User: The target is the ascorbate-specific PTS system EIIA component from Mycoplasmoidales: MEKDLIKISEQKLNWIDALKEGVQLLENKKYCQMTYADSIIDATNKYGPYYVIAPLLALAHALPQENVSKVGLSLVVYKNIVNFSDKTEHQVKLLFTLCTTRPNDHIDMLQKFVTVFNENKNLTSQIINATTVDEIHQLLKEI

The starting binder is a nanobody: EVQLVESGGGLVQAGGSLRLSCVASGITVRDTPLAWYRQPPGNERDWVATILFSLIFYADSVKGRFTVSRDNAKNTLYLQMNSLEPEDTATYYCWDTDNHIWGQGTLVTVSS

Where does it sit?

Advisor: All structures and binding effects here are computed, not measured, and numbering is sequential along each chain. The nanobody's CDR2 lies against a target helix bearing I107, L110, Q111, V114 and N118, and the target loop around I53. CDR3 and nearby framework residues meet target Y47, Y50 and L63.

User: What does P33K+S54G do to the nanobody?

Advisor: Predicted affinity falls. P33 in CDR1 only grazes target L110, while S54 in CDR2 hydrogen-bonds to target N118. Glycine cannot make that side-chain bond, but the variant has no reliable pose, so either mutation could be responsible. The starting sequence remains the working design.

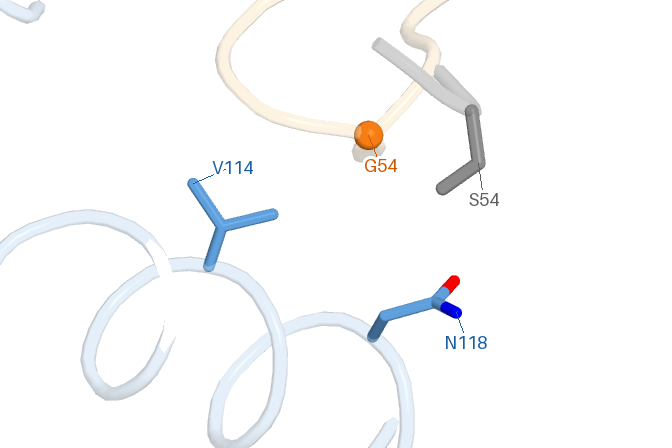
S54G beside target V114 and N118, with the old side chain gray, the new one orange and target residues blue. Here and below, any dashes link polar atoms that lie close in one sampled model; the text counts only contacts that most of the models share.

User: And F53T+H100V?

Advisor: This pair lowers predicted affinity. F53 in CDR2 covers target I107, L110, Q111 and V114, and H100 in CDR3 rests against target Y47 and L63. Replacing both rings with smaller side chains may leave too little packing, though no dependable pose emerges to show it.

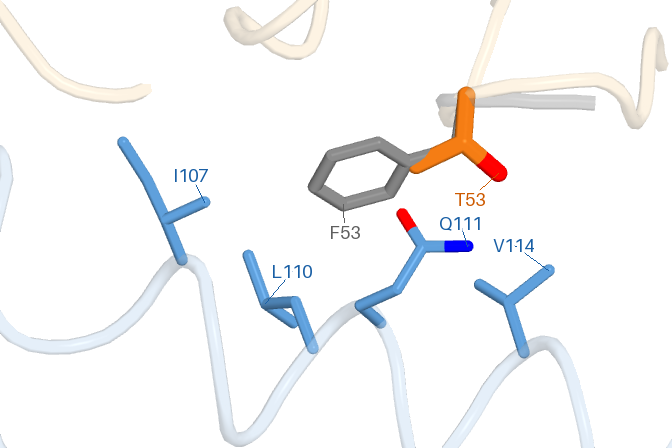
F53T overlaid on the earlier pose, with target I107, L110, Q111 and V114.

User: What about N99R?

Advisor: Predicted affinity rises. N99 in CDR3 hardly reaches target L63 and P103, whereas the longer arginine packs against P103 and hydrogen-bonds to target N104. That reach plausibly helps, and N99R enters the working design.

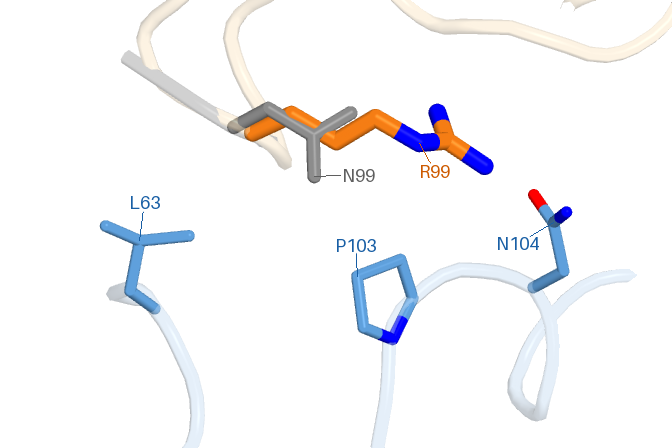
N99R with target L63, P103 and N104.

User: How does P33Q+H100Y fare?

Advisor: Predicted affinity rises sharply, and both mutations are kept. Q33 hydrogen-bonds to the backbone of target Y50, which proline cannot do. Y100 retains histidine's packing, adds target A43, and hydrogen-bonds to target Y50 and the L63 backbone. Binder D31, L55 and F57 also gain contacts, while D98 loses its bond to target H106. Tyrosine seems suited to a spot offering both nonpolar surface and polar partners, but the two mutations share the credit.

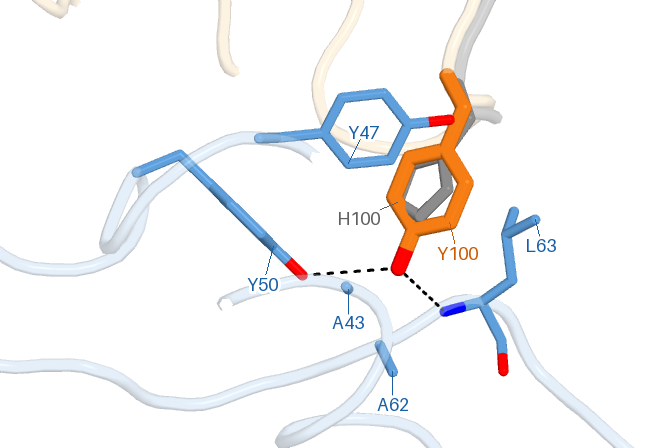
H100Y with target A43, Y47, Y50, A62 and L63.

User: What happens with F53R+L55Y+W95I?

Advisor: There is a steep fall in predicted affinity. Binder F53 and L55 both touch target V114, and W95 in CDR3 lies against target Y47 and Y50. A charge on the largely nonpolar helix face and the loss of tryptophan's broad ring are both plausible costs, but with no trustworthy pose the cause stays open.

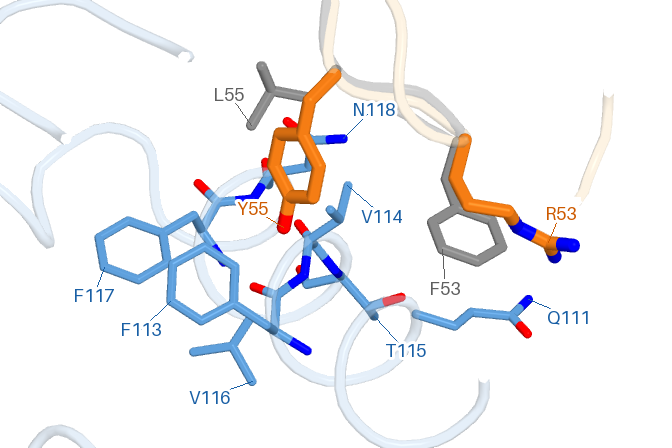
L55Y and F53R overlaid on the earlier pose, near target Q111, V114, F117 and N118.

User: And W95D+D98V+Y100N?

Advisor: Predicted affinity falls a long way, and the model cannot place the binder with confidence. D98 has only marginal contacts, but W95 and Y100 both pack against target Y47. Small polar replacements probably cannot cover that aromatic patch, though no mutation is isolated.

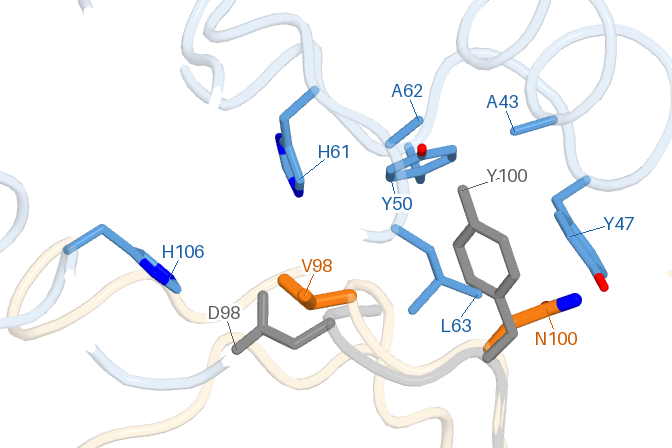
Y100N and D98V overlaid on the earlier pose, near target Y47, Y50, H61 and L63.

User: What does F53Y+R99Y give?

Advisor: Predicted affinity is about level, so the working design stays. Binder Y53 meets target L110, Q111 and V114 just as phenylalanine does, with no new bond from its hydroxyl. Y99 trades arginine's bond to target N104 for packing on P103, suggesting that bond is replaceable.

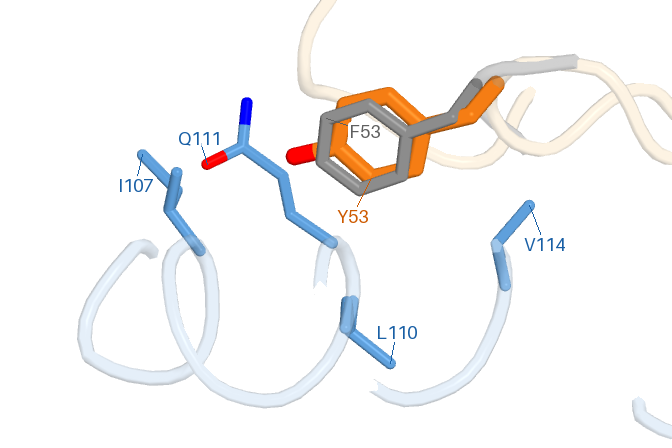
F53Y with target I107, L110, Q111 and V114.

User: How about F53Q+L55V?

Advisor: Predicted affinity falls heavily. Glutamine puts a polar group where a ring covers the target helix, and valine shortens the side chain touching target I53 and V114. Weakening both nonpolar contacts together may be the problem, although the pose is too uncertain to say.

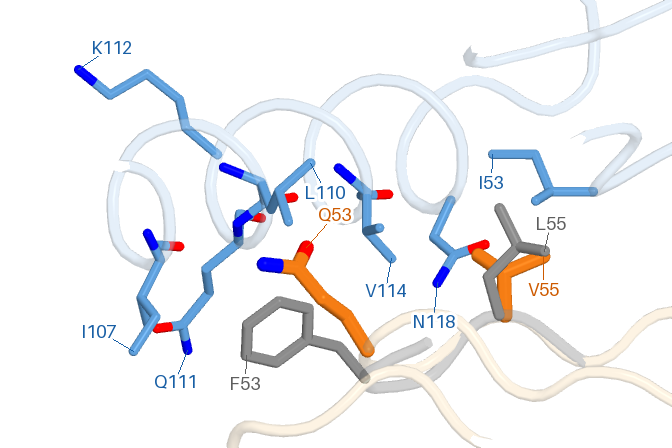
F53Q and L55V overlaid on the earlier pose, near target I53, L110, Q111 and V114.

User: And L55I alone?

Advisor: It leaves predicted affinity essentially unchanged. Isoleucine matches leucine in size and nonpolar character, and touches the same target I53 and V114. The working design retains leucine.

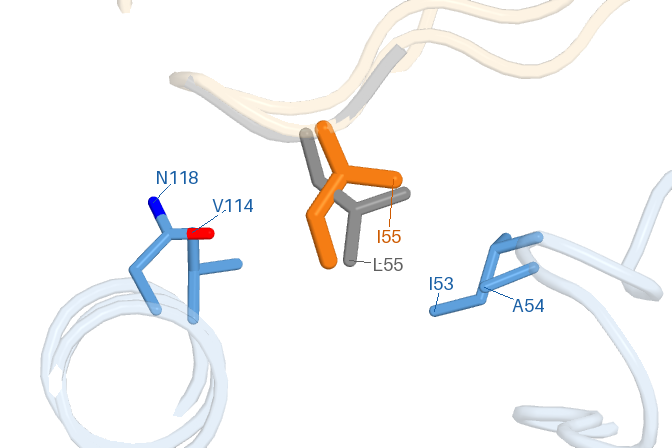
L55I with target I53, A54, V114 and N118.

User: What comes of D31T+F57Y+T97A?

Advisor: Predicted affinity rises, and all three join the working design. Y57 in CDR2 keeps phenylalanine's packing on target V52, I53, A54, P55 and E89, and adds a hydrogen bond to the E89 backbone. T31 in CDR1 touches target I107 as aspartate does, but without a charge, while A97 in CDR3 loosens contact with target Y50. The new bond is an appealing explanation, but the contributions cannot be separated.

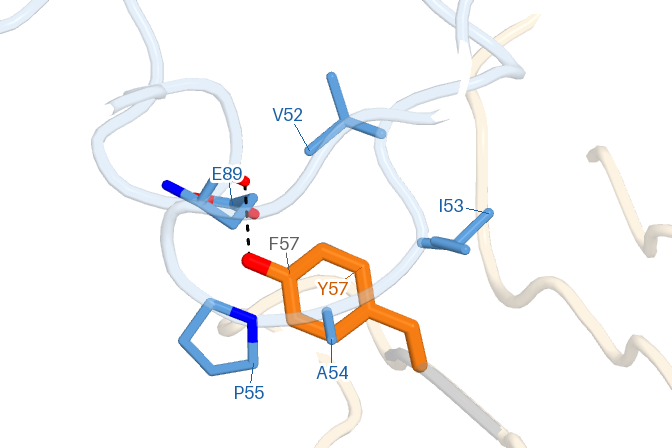
F57Y with target V52, I53, A54, P55 and E89.

User: What about F53I+L55M?

Advisor: Predicted affinity holds roughly steady, and neither is adopted. The binder's new isoleucine gives up target I107 but keeps L110, Q111 and V114. Methionine retains leucine's contacts and extends to target F117, and binder A97 settles against target Y50. Apparently the helix does not require an aromatic partner.

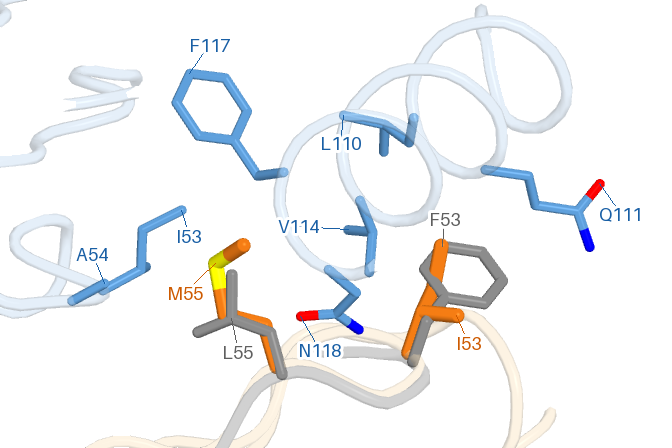
L55M and F53I with target I53, L110, Q111, V114 and F117.

User: And T31N+L52G?

Advisor: The fall in predicted affinity is large. T31 packs on target I107 and L52, in CDR2, on target V114; neither replacement holds a steady contact. Binder L55 also loses target I53, and Y100 its bond to the target L63 backbone. Those wider losses suggest a shifted fit, perhaps because glycine loosens CDR2.

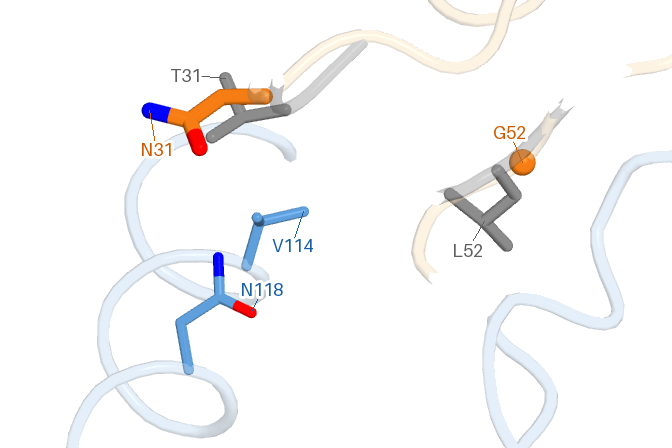
L52G and T31N near target V114 and N118, with the old binder overlaid on the new pose.

User: What does F53G+L55F do?

Advisor: Predicted affinity barely moves, so the working design is unchanged. Glycine gives up nearly all the ring's packing, binder T31 and L52 lose their contacts, and S54 loses its bond to target N118. However, F55 spreads across target I53, A54, L57, F113, V114 and F117. This broader nonpolar contact probably compensates.

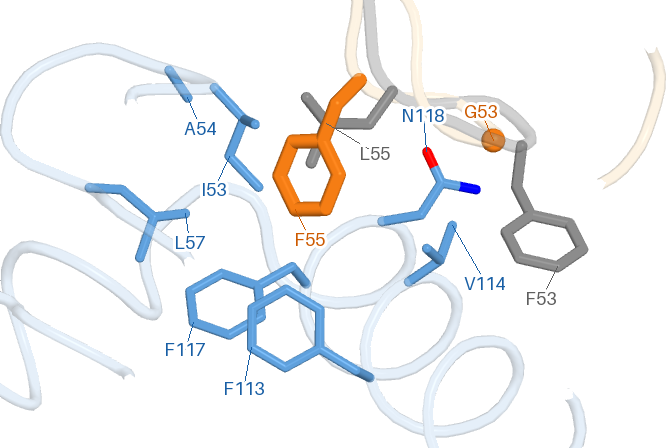
L55F and F53G with target I53, A54, L57, F113, V114 and F117.

User: How does Y57R turn out?

Advisor: Predicted affinity falls, so tyrosine stays. Arginine keeps the bond to the target E89 backbone but loses packing on V52 and E89. Binder D46 loses a salt bridge to target K87, and binder D60 and Y100 lose hydrogen bonds to target T88 and Y50. New contacts from binder Q33 and A97 do not make up the difference. The ring's fit seems to matter beyond the backbone bond.

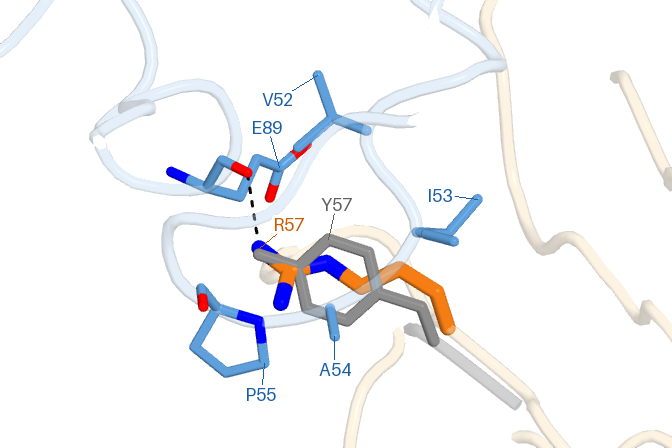
Y57R with target V52, I53, A54, P55 and E89.

User: And F53W+R99S?

Advisor: Predicted affinity is much the same, and the pair is not carried forward. Tryptophan covers the same four target helix residues as phenylalanine. Serine loses target P103 and only brushes L63, and binder Y100 loses its bond to target Y50. The contacts do not explain why these losses cost so little.

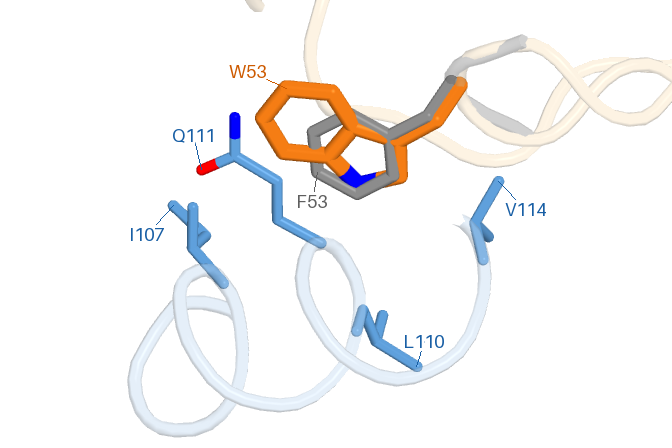
F53W with target I107, L110, Q111 and V114.

User: Which design is best overall?

Advisor: The working design carrying D31T+P33Q+F57Y+T97A+N99R+H100Y has a confidently modelled interface and far higher predicted affinity than the start.

Its sequence is: EVQLVESGGGLVQAGGSLRLSCVASGITVRTTQLAWYRQPPGNERDWVATILFSLIYYADSVKGRFTVSRDNAKNTLYLQMNSLEPEDTATYYCWDADRYIWGQGTLVTVSS

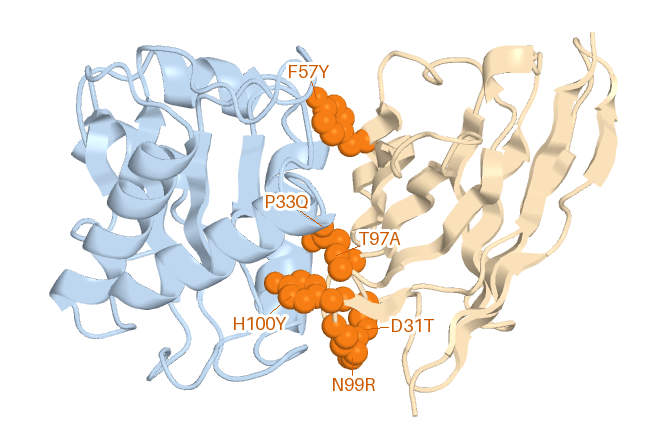
The whole final complex, with the target pale blue, the binder pale orange and side chains that differ from the start as orange spheres.

User: What does this target want from a binder?

Advisor: The predictions favor nonpolar cover around target V114 from binder positions 52, 53 and 55. Position 53 accepts phenylalanine, tyrosine, tryptophan or isoleucine in the combinations tried, and glycine when F55 accompanies it. Position 55 also accommodates leucine, isoleucine or methionine.

They favor aromatic side chains at binder 95 and 100 against target Y47 and Y50, and tyrosine at binder 57 along the target's V52 to P55 loop. Hydrogen bonds to the target backbone, from binder Q33, Y37, Y57 and Y100, complement that packing. At binder 99, arginine is preferred to asparagine, though tyrosine and serine are tolerated in paired variants.

They disfavor arginine at binder 57. From combined mutations only, they also caution against threonine, glutamine or arginine at binder 53, glycine at 52, and smaller replacements for the rings at 95 and 100.